Designing a nanobody against a VbhA domain protein

The target, an antitoxin VbhA domain-containing protein from Cyanophyceae: MKVEHPNELPITEAEAKELEHLKKTIERAIEDGVITRAEFETIKGSIFRQGIISASQLNREISLYRQLVADKLGTGEIFAEPPQ

The starting binder, a nanobody: EVQLVESGGGVVQPGGSLRLSCAASGFTLSTYYMYWYRQAAGIERELIASINSGGETFYVDSVKGRFTISRDNSENTMYLQMNSLRAEDTGLYYCAKSSEPDLDDPYDIGPPVDVWGQGTLVTVSS

Predicted complex (target, then binder):
């Protein structure tokens, strides 16, 4: 996965803290090997949050989510909540 | 060739309205995550609104209730209707597309942005 101009804008201290918080939120959500619908909506709201979201930061957060969740769903390392 | 071309920018007074267009070519706009960003002088491009293939929208609070994203699939064009414009809305407005189509996966937030337009300038001044 490549972002346009990933090296042009250095991450700010605030952006790094937000990214680390997102990482911990994701890691807690998938710790038991299953991501629930509610956990996904919480993560989505953390990425598409209120306030200022730079183009570089949004791409960082999307890439982190895809690395930690989407790729692992694809390999079977974690599972989505099954339908009832 | 994939292209996005913004238009509709201009100079307006505070309280005025503009409608921006984002004409897409080389891909079907309605099957991607599409975004509007703006860039004020000295600041990185900042997200203001998005729309997914199902028509679900997101707006940052600073524009919610004033800006409306829409699209016309027959014209392969996305729009941003901007009402009640303020001086802080001044900037260069970009549309952008996700790198891959929206697969309508309930656990996916969409791929990252890969293609931008060149921008259209909006100036709000008295």
């Amino acid at each position: 996965m490549k972002v346009e101009h990933p090296n042009e804008l250095p991450i700010t201290e605030a952006e790094a803290k937000e990214l680390e918080h997102l990482k911990k939120t994701i890691e807690r959500a998938i710790e038991d090997g299953v991501i629930t619908r509610a956990e996904f909506e919480t993560i989505k709201g953390s990425i598409f949050r209120q306030g200022i979201i730079s183009a570089s930061q949004l791409n960082r957060e999307i890439s982190l989510y895809r690395q930690l969740v989407a790729d692992k769903l694809g390999t079977g390392e974690i599972f989505a909540e099954p339908p009832q | 060739e994939v292209q996005l071309v913004e238009s509709g920018g201009g100079v307006v007074q505070p309280g005025g309205s503009l409608r921006l267009s984002c004409a897409a070519s080389g891909f079907t706009l309605s099957t991607y995550y599409m975004y509007w960003y703006r860039q004020a002088a000295g600041i990185e491009r900042e997200l203001i609104a998005s729309i997914n293939s199902g028509g679900e929208t997101f707006y940052v609070d600073s524009v919610k209730g004033r800006f409306t994203i829409s699209r016309d699939n027959s014209e392969n064009t996305m729009y941003l209707q901007m009402n009640s414009l303020r001086a802080e809305d001044t900037g260069l407005y970009y549309c952008a597309k996700s790198s891959e189509p929206d697969l309508d996966d309930p656990y996916d937030i969409g791929p990252p942005v890969d293609v931008w337009g060149q921008g259209t300038l909006v100036t709000v001044s008295s």

The site is largely helical. The binder's CDR3 loop lies against the target's Arg37, Phe40, Tyr65 and Arg66, while CDR2 and the framework meet the target's stretch from Phe48 to Leu58. Numbering is sequential along each chain and follows no antibody scheme. All structures and binding changes here are computed, not measured.

1. We begin with Asp102→Ser, at a binder CDR3 residue that has no lasting contact with the target. Does this variant bind more tightly than the starting design? No, it is predicted to bind less tightly. It cannot be placed reliably on the target, so contacts offer no explanation, and we keep the starting design.

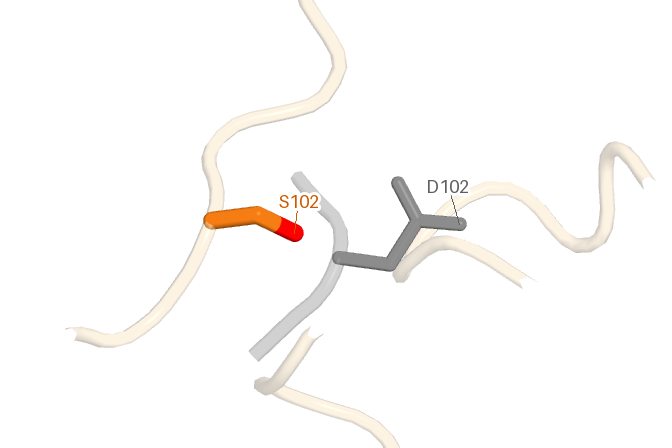
Asp102→Ser, with the old side chain gray and the new one orange; target residues would be blue, but none is close enough to draw. Here and below, any dashes link polar atoms that lie close in one sampled model; the text counts only contacts that most of the models share.

2. The binder's Val113 hydrogen-bonds through its backbone to the target's Asn59. Does Val113→Leu reduce affinity? Yes, predicted affinity falls. No dependable bound arrangement emerges, and since leucine offers the same backbone groups, the cause is unclear. Valine stays.

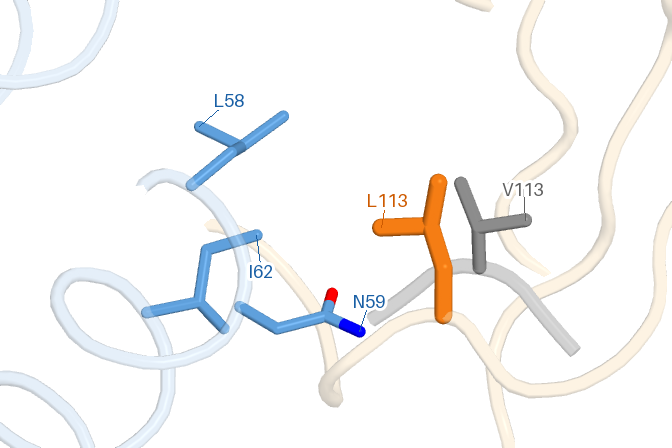
Val113→Leu beside the target's Leu58, Asn59 and Ile62.

3. In CDR3, Pro106 makes a backbone hydrogen bond to the target's Arg37, and Pro111 grazes the target's Ile62 and Arg66. Is binding preserved, improved or reduced following Pro106→Ile and Pro111→Gly? Greatly improved, in the prediction. Ile106 now rests against Arg37. Elsewhere, the binder's Tyr33, Phe58 and Tyr59 gain contacts with the target's Phe48, Arg49 and Gln50, respectively, while its Pro112 leaves Ile62. Proline restricts the backbone, so these replacements may let the loop settle more comfortably, though neither can be credited alone. Both are carried forward in the best design so far.

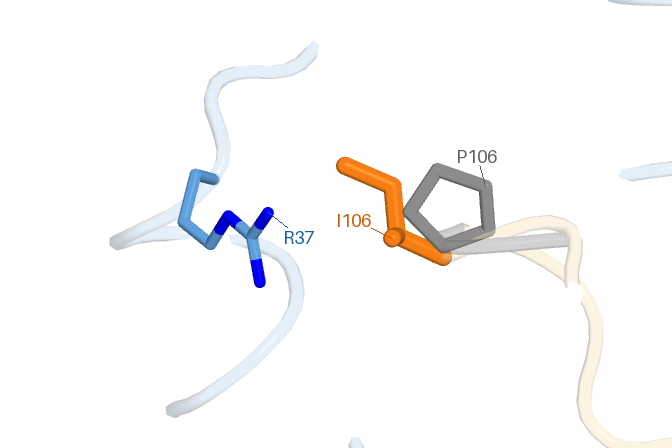
Pro106→Ile beside the target's Arg37.

4. The binder's Ile109 sits among the target's Phe40, Lys44, Ile62 and Tyr65, and its Pro112 lies against the target's Asn59. Does Ile109→Phe with Pro112→Trp help or hurt? It hurts predicted binding. Phe109 adds the target's Ile47 and Phe48 to its neighbours, and Trp112 reaches the target's Arg66, but the binder's Tyr107 loses its hydrogen bond to the target backbone. The added bulk may be nudging the loop out of position.

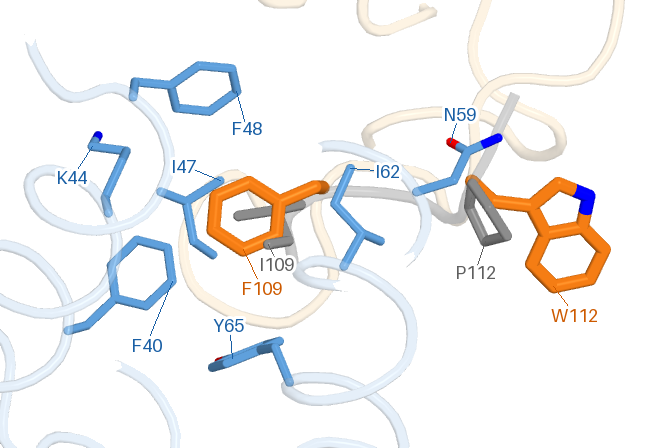
Ile109→Phe and Pro112→Trp among the target's Phe40, Lys44, Phe48, Asn59 and Tyr65.

5. What happens if we go with Pro112→Val alone, at that same contact with the target's Asn59? Modelled binding gets weaker. Valine still touches Asn59, while the binder's Glu100 parts from the target's Arg66. These small shifts do not clearly explain the result, and proline stays.

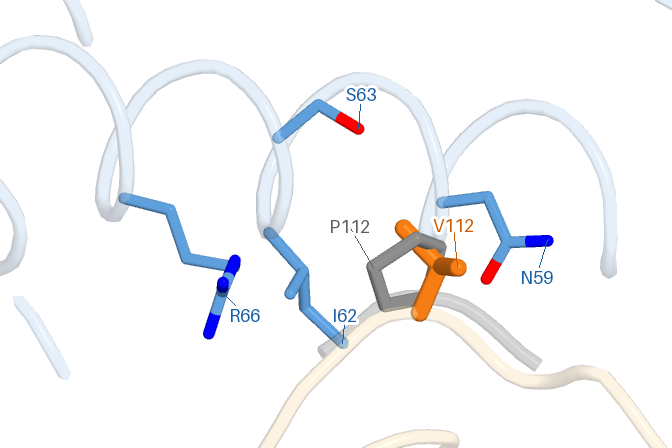
Pro112→Val near the target's Asn59, Ile62, Ser63 and Arg66.

6. The binder's Ile106 leans on the target's Arg37. Its neighbour Tyr107 nestles among the target's Thr36, Arg37, Phe40 and Ala80, hydrogen-bonding to the Arg37 backbone and, through its own backbone, to the target's Tyr65. Does the variant with Ile106→Ser and Tyr107→Trp bind more tightly than the best design so far? No, it is predicted to bind about as tightly, and is set aside. Serine only brushes Arg37. Tryptophan loses the bond to Arg37 but extends to the target's Ile35 and Leu73, so gains and losses may cancel.

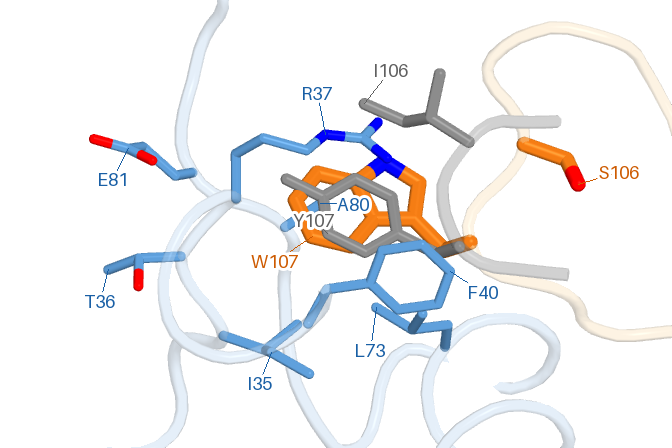
Tyr107→Trp and Ile106→Ser among the target's Ile35, Arg37, Phe40, Leu73 and Ala80.

7. Phe58 in CDR2 lies against the target's Phe48 and Arg49, while Ser99 in CDR3 has no regular partner. Does Phe58→His with Ser99→Asp reduce affinity? Yes, computed affinity drops. His58 keeps both neighbours and hydrogen-bonds to the Arg49 backbone, and Asp99 forms a salt bridge with the target's Arg66. However, the binder's Tyr33 and Tyr35 lose packing against the target's Phe48 and Leu58, respectively. Polar groups must shed water to pair, so the new bonds may not repay that loss.

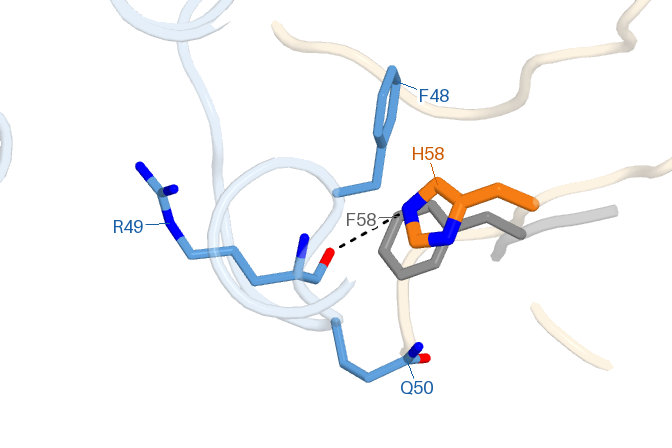
Phe58→His beside the target's Phe48, Arg49 and Gln50.

8. Return to the binder's Tyr107, set among the target's Thr36, Arg37, Phe40 and Ala80. Is binding preserved, improved or reduced following Tyr107→Ser? It is predicted to be reduced. Serine makes only glancing contact with the target's Tyr65, and the tyrosine's packing and hydrogen bonds are gone. A hydroxyl on so short a side chain probably cannot stand in for the ring.

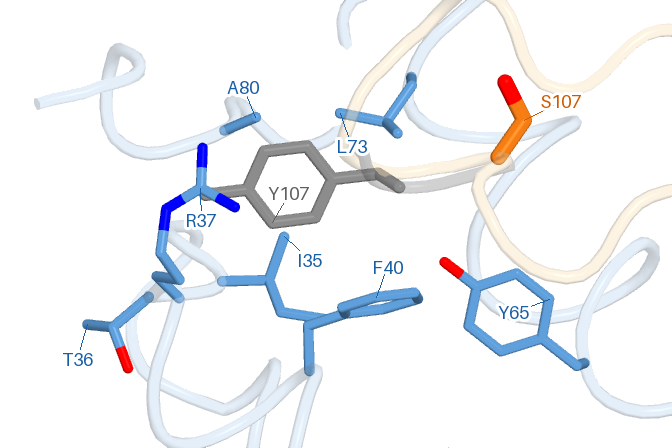
Tyr107→Ser among the target's Thr36, Arg37, Phe40, Tyr65 and Ala80.

9. The binder's Phe58 covers the target's Phe48 and Arg49, and its Tyr59 makes a backbone hydrogen bond to the target's Gln50. Does Phe58→Glu with Tyr59→Asn help or hurt? It hurts predicted binding badly. The variant's position on the target is uncertain. Trading aromatic rings for smaller polar groups plausibly removes a packing surface, but we cannot divide the blame.

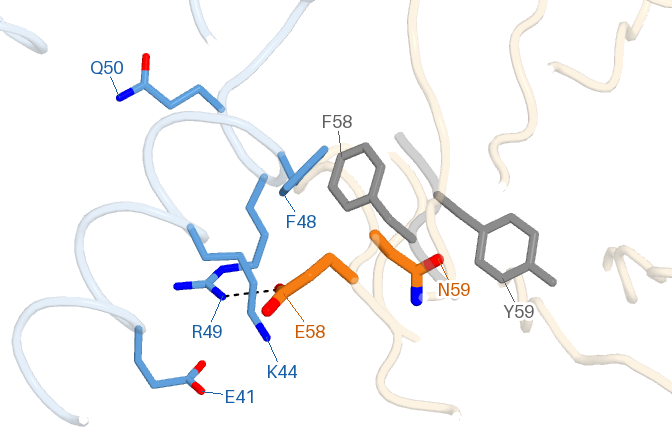
Phe58→Glu and Tyr59→Asn with the target's Glu41, Lys44, Phe48, Arg49 and Gln50.

10. Tyr33 in CDR1 touches the target's Phe48, and the backbone of Val113 in CDR3 bonds to the target's Asn59. What happens if we go with Tyr33→Val and Val113→Ser? Very little; modelled binding is roughly unchanged, and neither replacement is kept. Val33 falls out of contact, while Ser113 retains the backbone bond. The Tyr33 ring may be dispensable, unless the serine is compensating for it.

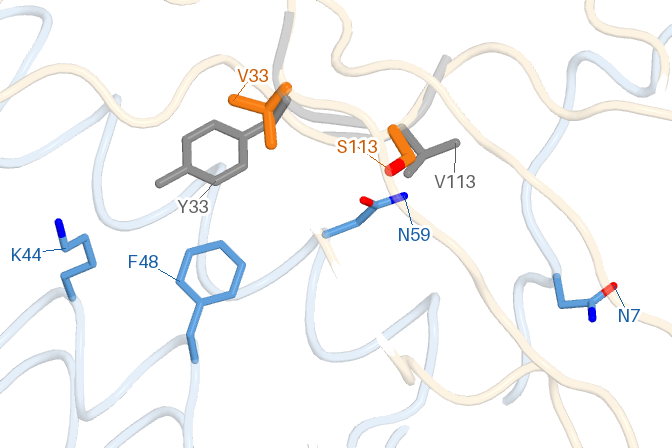
Val113→Ser and Tyr33→Val with the target's Asn7, Lys44, Phe48 and Asn59.

11. Now take Phe58→Lys alone, where the binder's ring meets the target's Phe48 and Arg49. Does it reduce affinity? Yes, predicted affinity falls sharply. There is no trustworthy bound structure to inspect, but a flexible, positively charged chain seems a poor partner for an aromatic ring and an arginine.

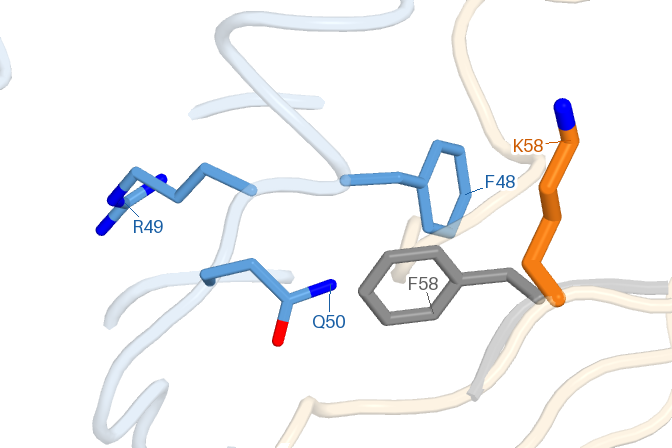
Phe58→Lys, laid onto the earlier design's pose, with the target's Phe48, Arg49 and Gln50.

12. The binder's Ile106 and Pro112 rest on the target's Arg37 and Asn59, respectively. Is binding preserved, improved or reduced following Ile106→His and Pro112→Ile? Preserved, by the prediction, so the best design so far stands. Ile112 keeps the Asn59 contact, whereas His106 leaves Arg37 and merely skims the target's Leu73. As with variant 6, this suggests that isoleucine's packing at position 106 is not essential.

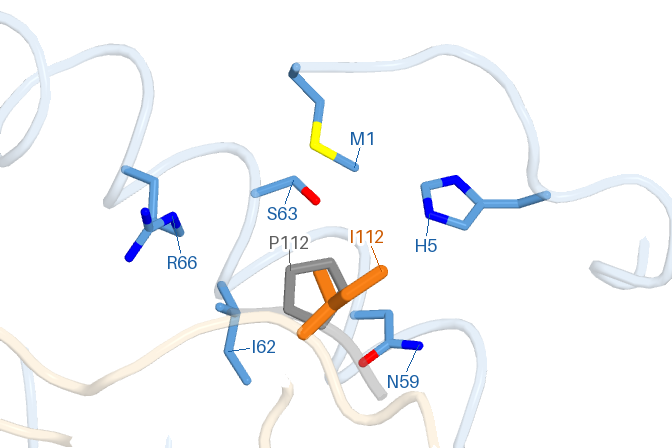
Pro112→Ile near the target's Asn59, Ile62, Ser63 and Arg66.

13. Consider Val113→Ile, again where the binder's backbone bonds to the target's Asn59. Does this variant bind more tightly than the best design so far? Yes, it is predicted to. Ile113 keeps the bond and reaches the target's Leu58. The binder's Tyr37 also meets the target's Ser54, although some contacts lapse, including that of the binder's Leu47 with Leu58. Unlike leucine, isoleucine adds a carbon while keeping valine's branch next to the backbone, which may aim it at this hydrophobic neighbour. We carry Ile113 forward with Ile106 and Gly111.

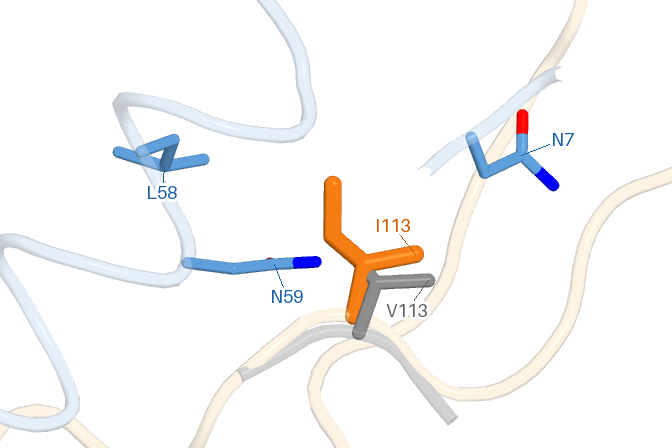
Val113→Ile beside the target's Asn7, Leu58 and Asn59.

14. Tyr35 in CDR1 lies against the target's Phe48 and Leu58, and Tyr107 in CDR3 now fills a pocket lined by the target's Ile35, Thr36, Arg37, Phe40, Leu73 and Ala80. Does Tyr35→Arg with Tyr107→Ile help or hurt? It hurts computed binding severely. Arg35 hardly engages the target, and Ile107 makes no lasting contact. The loss of aromatic packing is the likely cause, though this pair cannot tell us each position's share.

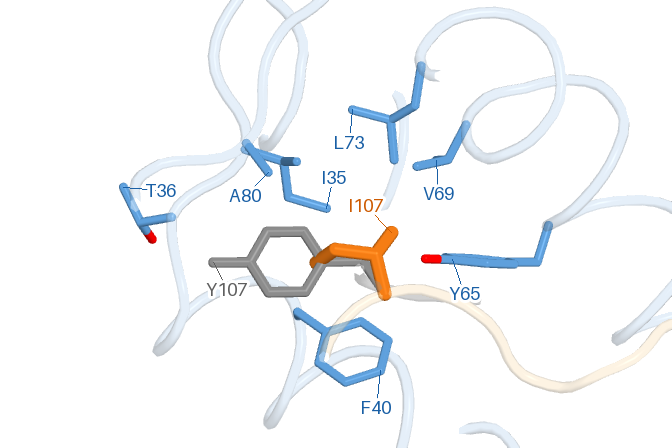
Tyr107→Ile with the target's Ile35, Phe40, Tyr65, Leu73 and Ala80.

15. The binder's Gly110 hydrogen-bonds through its backbone to the target's Arg66. What happens if we go with Gly110→Thr? Predicted binding gets much weaker. The bond survives, and the binder's Glu100 even gains a salt bridge to Arg66, but its Ile113 comes away from the target's Leu58. Glycine may permit a loop shape that branched threonine resists; the contacts alone hardly explain so large a drop.

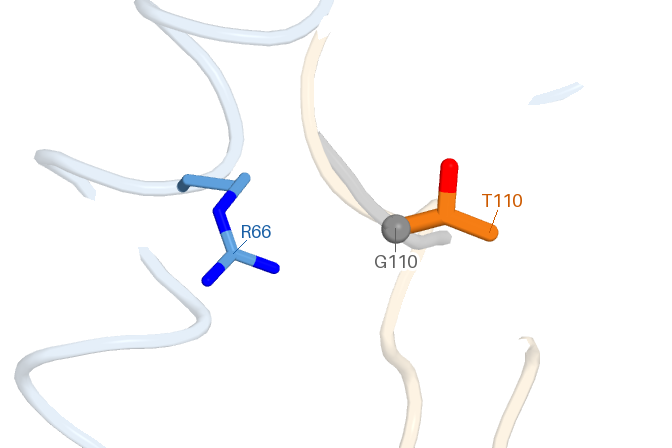
Gly110→Thr beside the target's Arg66.

16. Does Tyr35→Arg by itself, removing the binder's ring from the target's Phe48 and Leu58, reduce affinity? Yes, modelled affinity drops steeply. Arginine only grazes those residues, and the binder's Tyr33 loses Phe48 as well. This replacement is thus enough for a large loss even with Tyr107 intact, probably because a charged group suits this hydrophobic patch poorly.

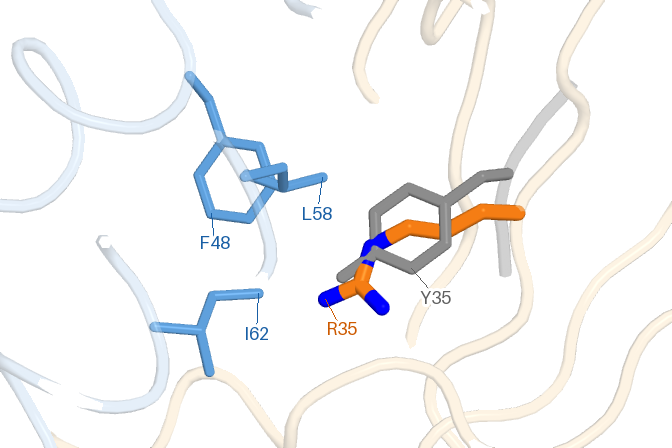
Tyr35→Arg with the target's Phe48, Leu58 and Ile62.

17. The binder's Phe58 meets the target's Phe48 and Arg49, and its Ile113 engages the target's Leu58 and Asn59. Is binding preserved, improved or reduced following Phe58→Trp and Ile113→Pro? Greatly reduced, in the prediction. Trp58 trades Arg49 for the target's Ile53 and hydrogen-bonds to the Phe48 backbone. Pro113 still touches Leu58 but loses the bond to Asn59. Proline's rigidity and missing amide hydrogen make it a suspect, though tryptophan's bulk may also contribute.

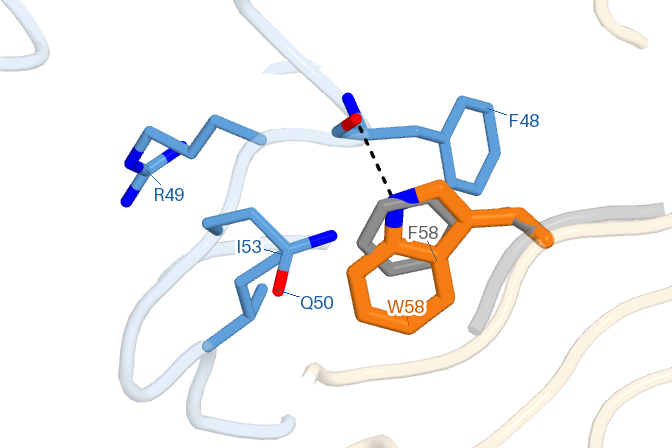
Phe58→Trp beside the target's Phe48, Arg49, Gln50 and Ile53.

18. Ile113→Trp changes the same binder contact with the target's Leu58 and Asn59. Does this variant bind more tightly than the best design so far? No, it is expected to bind less tightly. Trp113 keeps the backbone bond and spreads over the target's His5, Pro6, Ala55 and Asn59, adding hydrogen bonds. Yet it leaves Leu58, and the binder's Gly110 loses its bond to the target's Arg66. The large ring may win its contacts at the expense of the loop's fit.

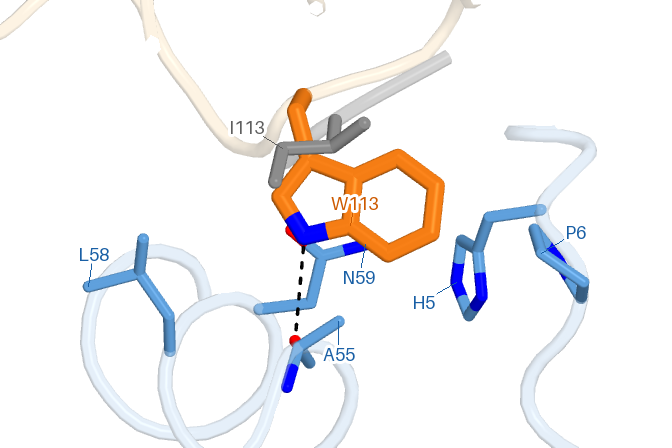
Ile113→Trp among the target's His5, Pro6, Ala55, Leu58 and Asn59.

19. The binder's Asp108 forms a salt bridge with the target's Arg66. Does Asp108→Asn help or hurt? Neither; predicted binding is about the same, and aspartate stays. Asn108 has no settled partner and the binder's Gly110 loses its bond to Arg66, while its Ile106 regains contact with the target's Arg37. The salt bridge may be worth little overall, as is common where water competes for the charges.

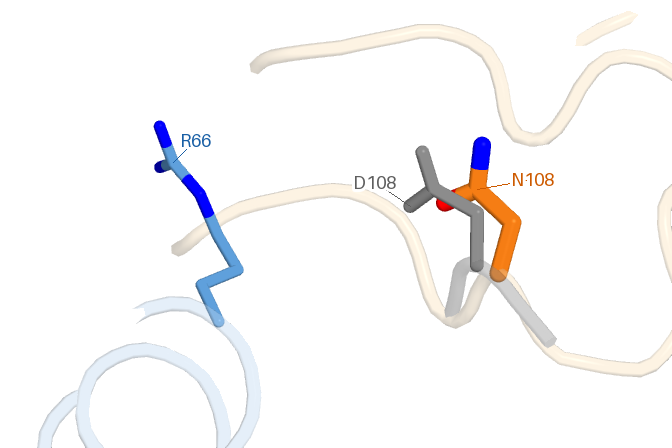
Asp108→Asn beside the target's Arg66.

The best design overall is variant 13, which carries Pro106→Ile, Pro111→Gly and Val113→Ile. It is predicted to bind far better than the start, and its interface is modelled with confidence.

Its sequence: EVQLVESGGGVVQPGGSLRLSCAASGFTLSTYYMYWYRQAAGIERELIASINSGGETFYVDSVKGRFTISRDNSENTMYLQMNSLRAEDTGLYYCAKSSEPDLDDIYDIGGPIDVWGQGTLVTVSS

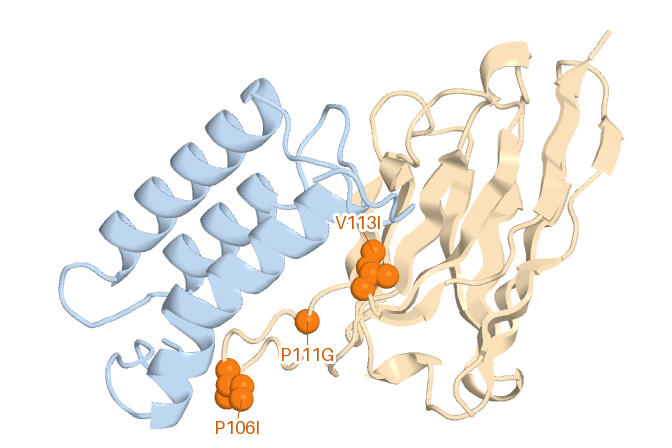
The final complex, with the target pale blue, the binder pale orange and the side chains that differ from the start as orange spheres.

So what does this target want from a binder? The predictions favor aromatic side chains on two patches. Binder position 107 needs a large ring for the pocket around the target's Phe40: tyrosine serves, and tryptophan is tolerated in a paired replacement. The binder's Tyr35 and Phe58 cover the patch around the target's Phe48, and every variant that puts a charge at either position fares far worse.

In CDR3, the predictions favor isoleucine at 113, which reaches the target's Leu58 while its backbone bonds to the target's Asn59. They also favor Ile106 and Gly111 together over the original prolines, and keeping Asp102, Ile109, Gly110 and Pro112. They argue against leucine or tryptophan at 113, against large rings at 109 and 112 together, and against giving up close hydrophobic packing for extra hydrogen bonds or salt bridges.